The target was the FKBP-type PPIase domain of trigger factor from Mycobacterium leprae.

Target sequence: GDFVSIDLSATINGEKVPNADAEGLSHEVGYGRLIAGLDDALVGLSAGESRVFTTQLATSKHAGQDAEVIVTVKSVKERELP

Starting antibody Fv, with VH and VL each numbered sequentially: VH: EVQLVQSGAEVKKPGSSVKVSCKASGGSLTDVLYSWVRQAPGQGLEWMGVISHDQRYLNYAQKFQGRVTITADESTSTAYMELSSLRSEDTAVYYCARGADKKELSIAPYWGQGTLVTVSS VL: NFMLTQPHSVSESPGKTVTISCTRSSGSDDDVDVQWYQQRPGSAPTTVIYENDQRPSGVPDRFSGSIDSSSNSASLTISGLKTEDEADYYCQSYNALLMIFVFGGGTKLTVL

Predicted structure:
């Protein structure tokens, strides 16, 4: 349930995927139907840490190919409860 | 040639829901994305969400998360957009749009004719 | 998410050339894929440029698109302006990883 600010980038076969970067994306951990594998990759990461995980993109240019996504946590904000 | 035909105009009361359909014909109907875009009177184009023809890929604009439901029926080549808890500011023309075959153009080149949804008490 | 910024309006005389800019607020500047749409009053949008600089069949070659990665921007250029070019123009791009699609705010072109 925590919110994180993250950077994302993607490669396929070592080459950068165009139009697939995100900087400062606000994401609620546990609600990651946006990108398969993202929430699992975020488990245990602190601000400044990165992880690589594999997912598939919707684009037909890369159908059937795995993309490697690098996620970097920029900040973590815990959900505030009343 | 790809054609997108949308359901007709609707008048709705605040608090209700609307479901707009978009039937595609012509061209390849696989490996394509459908987007829903709205335009309030005198305003610009506003992306609402995207779905693949087989529903494997789906995302909504953050503004509409929780109120919009987008679905697709591969067997009829029809995409649907349902918007709930309608307010007067949801009065707009709602467009479906489809990317070109095999190129992953983001939203178009194909646009439906638009569906006017008027929300009034 | 990123934003696309366009001038609110531009104007130019018939026969002249106008350029409409579209600046991306963040993200990769190495390989940008930008679409341009024309919308005449009362009509659905139509595509005039896709994949940065490609014209759909039926779009005159006086419509051209370009990108400038150093400024993270795209441009639609319309030469030989005609009165029928008077319309709203929207740029649009996307993020392929996030499945997010973004429109610019639109530019009203007046041909005087």
């Amino acid at each position: 349930g925590d919110f994180v600010s993250i950077d994302l980038s993607a490669t396929i076969n070592g080459e950068k995927v165009p139009n697939a970067d995100a900087e400062g994306l606000s994401h609620e951990v546990g609600y990651g139907r946006l990108i398969a594998g993202l929430d699992d990759a975020l488990v245990g990461l602190s601000a400044g840490e990165s992880r690589v995980f594999t997912t598939q993109l919707a684009t037909s240019k890369h159908a059937g190919q795995d993309a490697e996504v690098i996620v970097t946590v920029k900040s973590v904000k815990e959900r505030e409860l009343p | 040639e790809v054609q997108l035909v949308q359901s007709g105009a609707e008048v709705k009361k605040p608090g209700s829901s609307v479901k707009v359909s978009c039937k595609a014909s012509g061209g390849s109907l696989t490996d394509v994305l459908y987007s829903w875009v709205r335009q309030a009177p005198g305003q610009g184009l506003e992306w609402m969400g995207v779905i693949s023809h087989d529903q494997r890929y789906l995302n909504y604009a953050q503004k509409f998360q929780g109120r919009v439901t987008i679905t697709a029926d591969e067997s009829t080549s029809t995409a649907y957009m349902e918007l709930s808890s309608l307010r007067s500011e949801d009065t707009a023309v709602y467009y479906c749009a489809r990317g070109a075959d095999k190129k992953e153009l983001s939203i178009a080149p194909y646009w439906g004719q638009g569906t006017l949804v008027t929300v009034s008490s | 998410n990123f934003m696309l910024t366009q001038p609110h309006s531009v104007s130019e005389s018939p026969g002249k050339t106008v350029t409409i800019s579209c600046t991306r607020s963040s993200g990769s500047d190495d390989d940008v894929d930008v679409q341009w749409y024309q919308q005449r009053p009362g009509s659905a949008p139509t595509t005039v440029i896709y994949e940065n600089d490609q014209r759909p069949s039926g779009v005159p070659d006086r419509f051209s698109g370009s990108i400038d990665s150093s400024s993270n921007s795209a441009s639609l250029t319309i030469s030989g302006l005609k009165t029928e070019d008077e319309a709203d123009y929207y740029c649009q791009s996307y993020n392929a990883l996030l499945m997010i699609f973004v429109f610019g705010g639109g530019t009203k072109l007046t041909v005087l």

All structures and binding effects described here came from model predictions, and none was measured in an experiment.

## Step 1: Asparagines to tyrosines

The first step combined VH N59Y + K103E with VL N95Y. VH Asn59 had rested on target Leu34, VH Lys103 had grazed target Ser60 and Lys61, and VL Asn95 had hydrogen-bonded to the backbone of target Asp21.

The predicted effect on binding was strongly unfavorable, so the starting design remained the running best. VH Tyr59 still met target Leu34, but VL Tyr95 lacked the hydrogen bond and the binder shifted. That lost bond may have contributed.

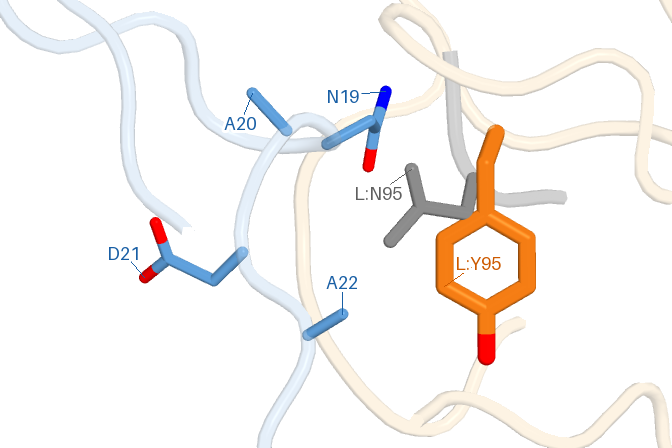
VL N95Y beside target Asn19 and Asp21, with the old side chain gray, the new one orange and target residues blue. Only one of the repeated predictions is pictured each time, with dashes for its possible hydrogen bonds; a bond that most other predictions lack is treated as absent in the text.

## Step 2: Both CDR3 loops

Next came VH E104H + I107V with VL Y94F. VH Glu104 had brushed target Thr59 through Lys61, VH Ile107 had no stable contact, and VL Tyr94 had leaned on target Asn19.

Predicted affinity for the variant fell sharply, and it was dropped. VL Phe94 moved to target Ala58 and Thr59 in a shifted pose, while neither new VH residue held a contact. No single substitution could be blamed.

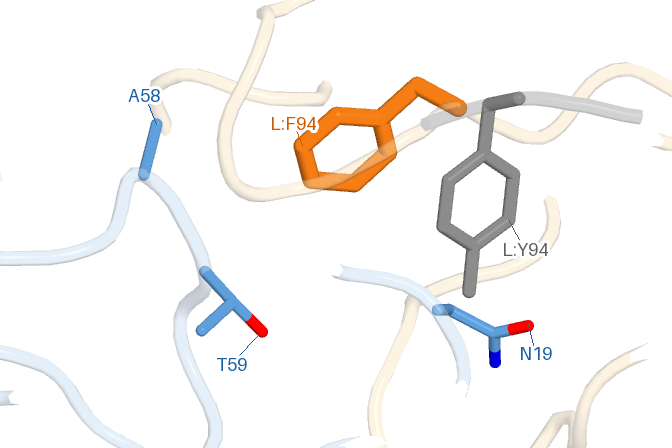
VL Y94F with target Asn19, Ala58 and Thr59.

## Step 3: Along CDR-L3

VL S93Q + A96P + L98I changed a single loop. VL Ser93 had skimmed target Asn19, VL Ala96 had shared a backbone hydrogen bond with it, and VL Leu98 had lain against target Leu25.

Following these substitutions, predicted binding was enhanced, making this the running best. VL Pro96 nestled against target Asn19 and Ala20, and VL Ile98 reached both target Leu25 and Leu34. As the pose shifted, the backbones of VH Gln55 and Leu58 bonded to target Arg33. Proline restricts backbone motion and may have steadied the loop, though its effect was not isolated.

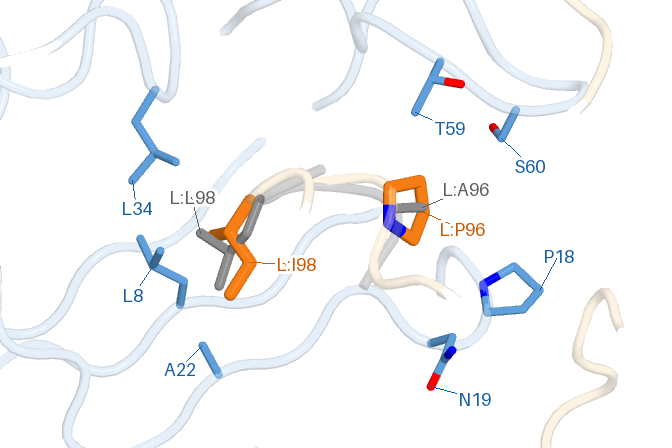
VL A96P + L98I with target residues including Asn19, Leu34 and Thr59.

## Step 4: Around target Ala58

This step joined VH Y57R + E104H to VL M99Y. VH Tyr57 had contacted target Ala58, VL Met99 had met target Leu34 and Ala58, and VH Glu104 had grazed target Ser60.

The computed effect was roughly neutral, and the running best stood. VL Tyr99 bonded to the backbone of target Leu34, and VH His104 settled on target Thr59 and Ser60. These gains were perhaps offset at target Arg33, which lost its bonds to the VH backbone and came close to the similarly charged VH Arg56.

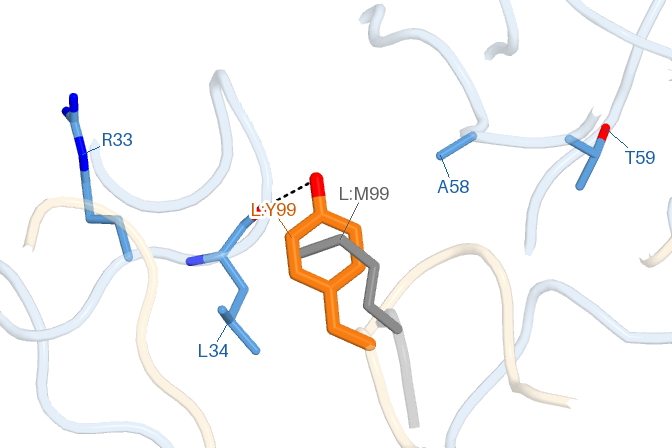
VL M99Y with target Arg33, Leu34, Ala58 and Thr59.

## Step 5: Alanine, leucine and threonine

VH K103A accompanied VL N95L + P96T. VH Lys103 had shared a backbone hydrogen bond with target Lys61. VL Asn95 had bonded to the target backbone at Asn19 and Asp21, while VL Pro96 sat against target Asn19 and Ala20.

Predicted affinity went down, and the variant was set aside. VL Leu95 moved against target Ala22 and Leu25, and VL Thr96 gained a backbone bond to target Asn19. Leucine's side chain cannot hydrogen-bond as asparagine's does, which plausibly explained part of the loss.

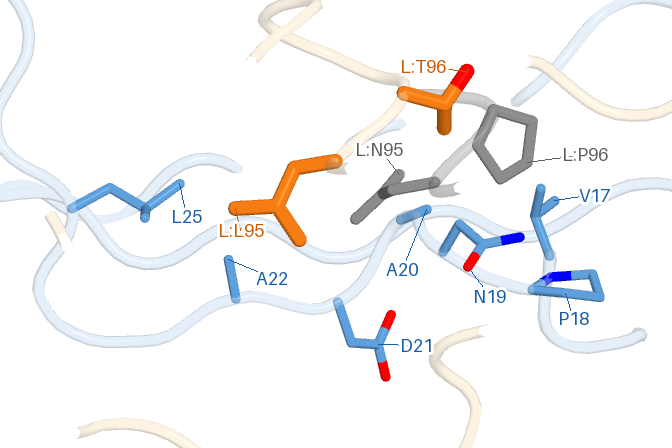
VL N95L + P96T with target Val17 through Ala22 and Leu25.

## Step 6: Aromatics and an isoleucine

VH K102Y was paired with VL Y94F + P96I. VH Lys102 had brushed target Ser60 and Ala63. VL Tyr94 had touched target Asn19, Thr59 and Ser60, and VL Pro96 target Asn19 and Ala20.

Following the change, modelled binding was reduced, leaving the running best in place. VL Ile96 spread onto target Thr59 and Ser60, but target Asn19 lost its bonds to VL Arg24 and Asn95. The loop may have fitted better with proline.

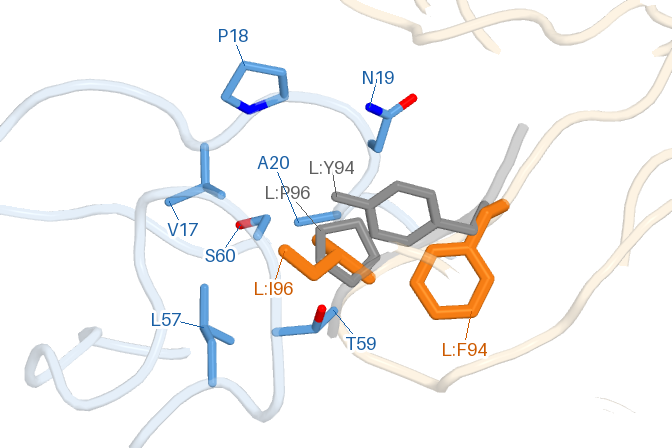
VL Y94F + P96I with target residues including Asn19, Thr59 and Ser60.

## Step 7: Tryptophan in CDR-H2

VH Q55W stood alone. The backbone of VH Gln55 had hydrogen-bonded to target Arg33.

The predicted effect was unfavorable, so glutamine stayed. VH Trp55 only skimmed the arginine, and VH Leu33 and VL Tyr94 came away from target Thr59. Because the lost bond involved the binder's backbone, the bulky ring probably acted by changing how the loop sat.

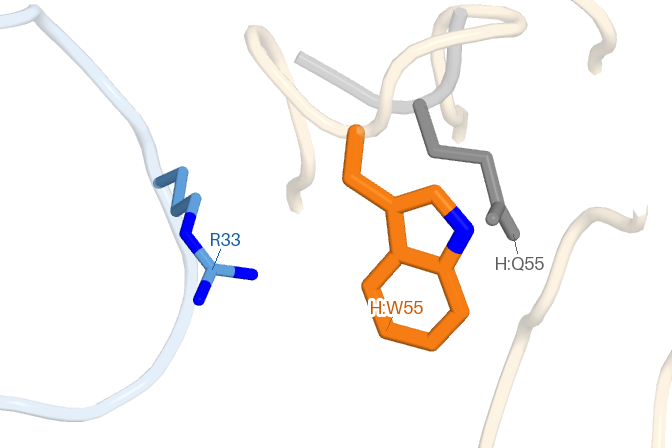
VH Q55W beside target Arg33.

## Step 8: A smaller side chain

VH Y57T removed a ring that had rested on target Ala58.

Predicted affinity stayed about the same, and the substitution was not kept. VH Thr57 made only glancing contact with target Arg33, while VH Leu105 took over at target Ala58. The ring therefore seemed dispensable.

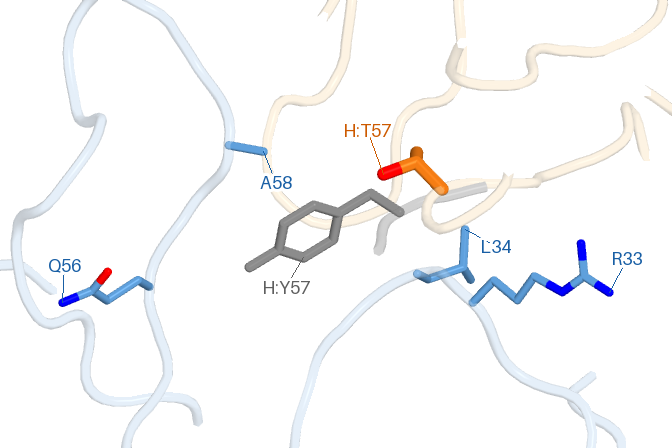
VH Y57T with target Arg33, Leu34, Gln56 and Ala58.

## Step 9: Leucine to aspartate

VH L58D replaced a leucine that had lain against target Arg33 and shared a backbone hydrogen bond with it.

Following this substitution, predicted binding was enhanced, and the variant became the running best. VH Asp58 kept those contacts, adding a salt bridge to target Arg33 and a hydrogen bond to target Tyr31. The likely reason was that a carboxylate complements both a positive charge and a hydroxyl, which leucine cannot do.

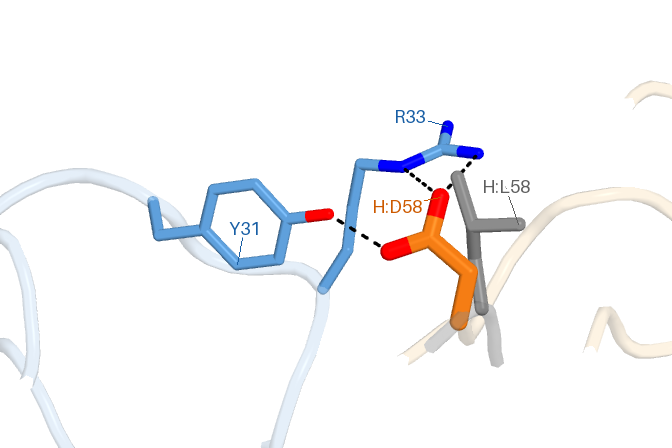
VH L58D with target Tyr31 and Arg33.

## Step 10: Hydrophobic exchanges

VH I107L came with VL V32Y + I98L. VH Ile107 had no lasting contact, VL Val32 had pressed on target Asn19, and VL Ile98 on target Leu34.

The computed effect was unfavorable, and nothing was carried forward. All three new residues touched the target only lightly, and VH Asp58 lost its bond to target Tyr31. Side-chain shape seemed to matter, beyond hydrophobicity alone.

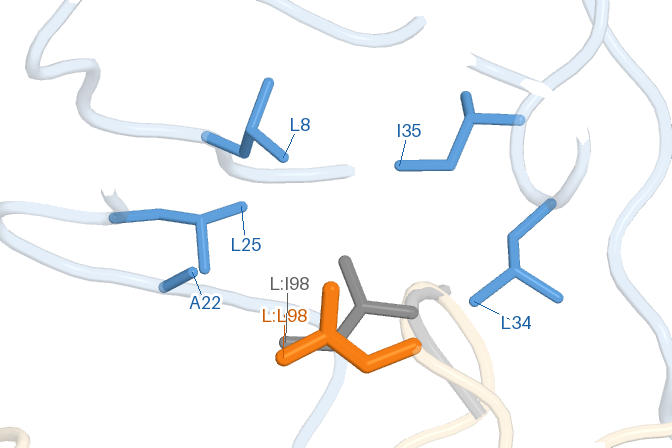
VL I98L with target Leu8, Ala22, Leu25, Leu34 and Ile35.

## Step 11: Less positive charge

VH R56Q + K102F joined VL N95V. VH Arg56 had grazed target Arg33, VH Lys102 had met target Ala63, and VL Asn95 had bonded to the target backbone at Asn19 and Asp21.

Predicted affinity dropped steeply, and the running best held. The variant could not be placed reliably, so its contacts offered no explanation. Still, every variant that replaced VL Asn95 fared poorly, always alongside other substitutions.

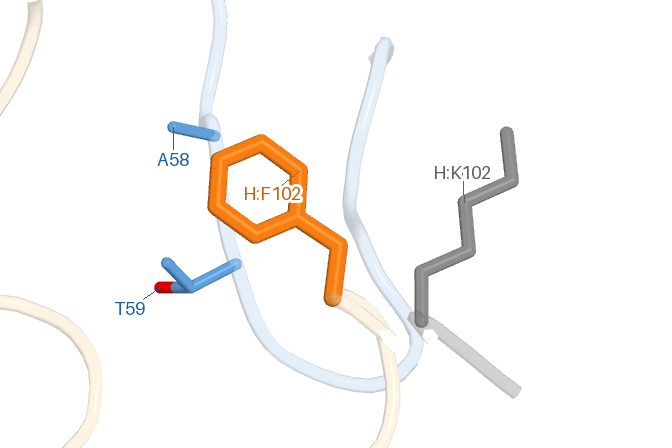
VH K102F with target Ala58 and Thr59, the old binder laid onto the new pose.

## Step 12: Threonine and arginines

VH H53T + Y57R + K102R followed. VH His53 had no stable contact, VH Tyr57 by now only brushed target Arg33, Leu34 and Ala36, and VH Lys102 rested on target Ala63.

After these substitutions, modelled binding was slightly enhanced, giving a new running best. VH Arg57 hydrogen-bonded to the target backbone at Leu34 and Gln56, and VL Tyr94 and Pro96 did so at Ala58. Arginine's reach may have helped, but the same substitution was part of a neutral variant in step 4, so any benefit was uncertain.

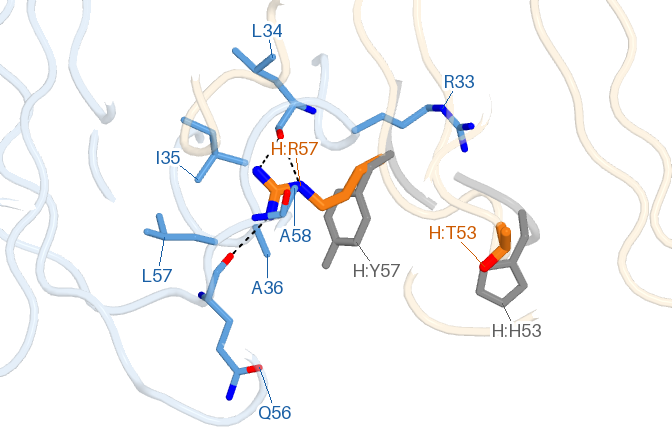
VH H53T + Y57R with target residues including Leu34, Gln56 and Ala58.

## Step 13: CDR-H2 and CDR-L1

VH D58T was combined with VL D29I + V32L. VH Asp58 had engaged target Tyr31 and Arg33, VL Asp29 had no steady partner, and VL Val32 had leaned on target Asn19.

The predicted effect was strongly unfavorable, and the variant was discarded. No trustworthy pose emerged. Threonine cannot form a salt bridge, but that remained only a possible cause.

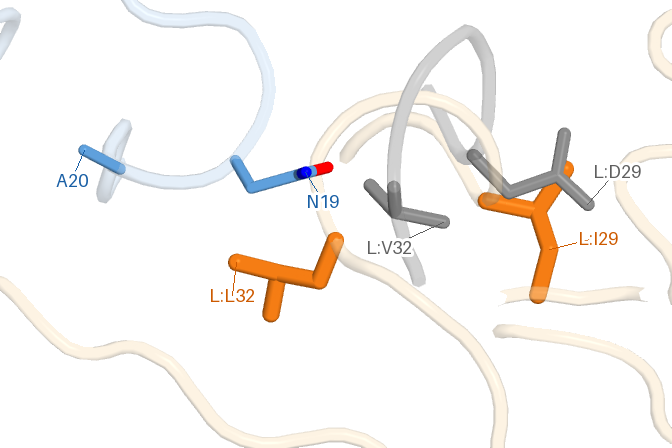
VL D29I + V32L with target Asn19 and Ala20, the old binder laid onto the new pose.

## Step 14: Moving charges in VH

In VH D58L + R102E + E104N, the partner of target Tyr31 and Arg33 reverted to leucine. VH Arg102 had skimmed target Ser60, to which VH Glu104 made a backbone bond.

Predicted affinity went down, and the running best was retained. VH Glu102 gained backbone bonds to target Ser60 and Lys61, while VH Leu58 stayed against target Arg33 without a salt bridge. Mirroring step 9, the missing charge was the likeliest cause.

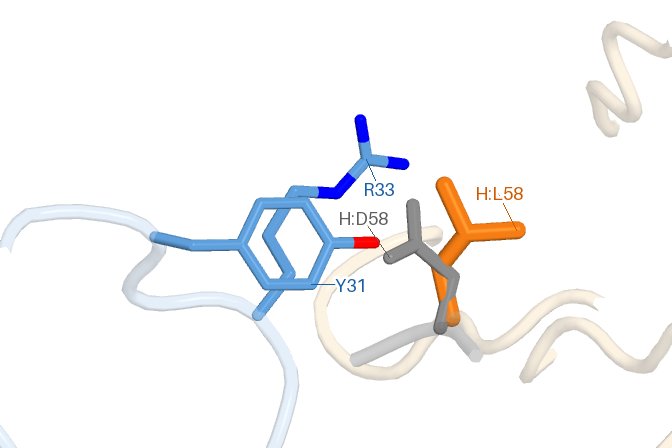
VH D58L with target Tyr31 and Arg33.

## Step 15: Threonine, proline and serine

VH D58T + R102P went with VL D30S. VH Asp58 had held target Tyr31 and Arg33, VH Arg102 had grazed target Ser60, and VL Asp30 target Pro18.

Following the change, predicted binding was reduced, and the variant was not kept. In a shifted pose, VL Ser30 bonded to target Asp21, but VH Thr58 made only a backbone bond to target Arg33. The new contacts apparently could not offset losses there and at target Asn19.

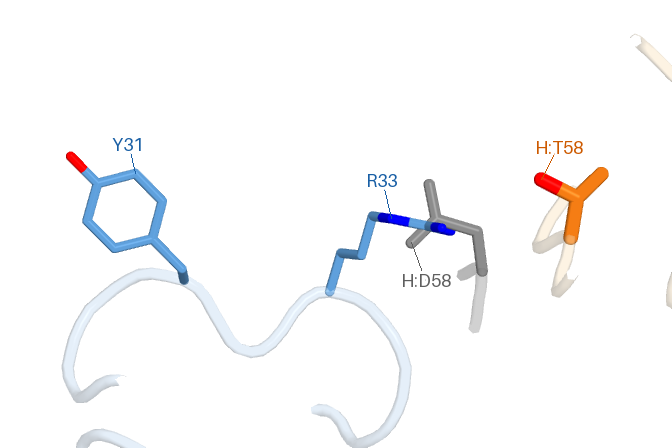
VH D58T with target Tyr31 and Arg33.

## What this target wants

The overall best design, from step 12, carried VH H53T + Y57R + L58D + K102R and VL S93Q + A96P + L98I. It was predicted to bind far better than the start, with a confidently modelled interface.

Final sequence: VH: EVQLVQSGAEVKKPGSSVKVSCKASGGSLTDVLYSWVRQAPGQGLEWMGVISTDQRRDNYAQKFQGRVTITADESTSTAYMELSSLRSEDTAVYYCARGADRKELSIAPYWGQGTLVTVSS VL: NFMLTQPHSVSESPGKTVTISCTRSSGSDDDVDVQWYQQRPGSAPTTVIYENDQRPSGVPDRFSGSIDSSSNSASLTISGLKTEDEADYYCQQYNPLIMIFVFGGGTKLTVL

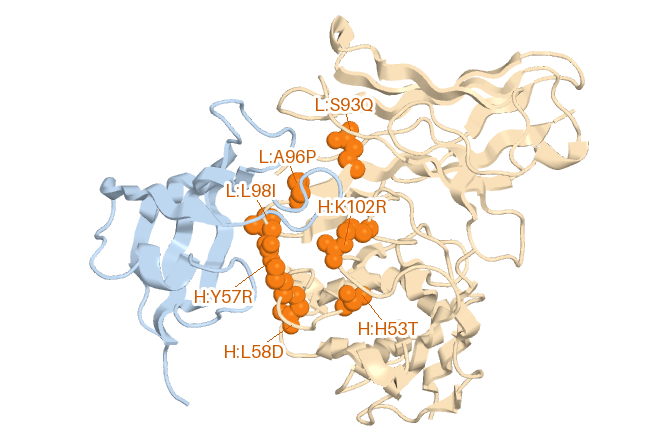
The final complex, with the target pale blue, the binder pale orange and side chains that differ from the start as orange spheres.

The clearest preference in the predictions was for aspartate at VH 58, facing target Tyr31 and Arg33. Neighboring VH 57 was tolerant, although arginine there could reach the target backbone.

CDR-L3 carried much of the rest. VL Leu97, never varied, sat among the hydrophobic target residues Leu8, Ala20, Ile35, Leu57 and Val69. Around it, the predictions favored hydrogen-bonding tyrosine and asparagine at VL 94 and 95, rigid proline at VL 96, and isoleucine at VL 98 against target Leu25 and Leu34. These preferences came from combined substitutions and were less certain.

The predictions argued against removing the charge at VH 58 or placing tryptophan at VH 55. More tentatively, they disfavored replacing VL Asn95 or enlarging VL Val32, both part of the network around target Asn19.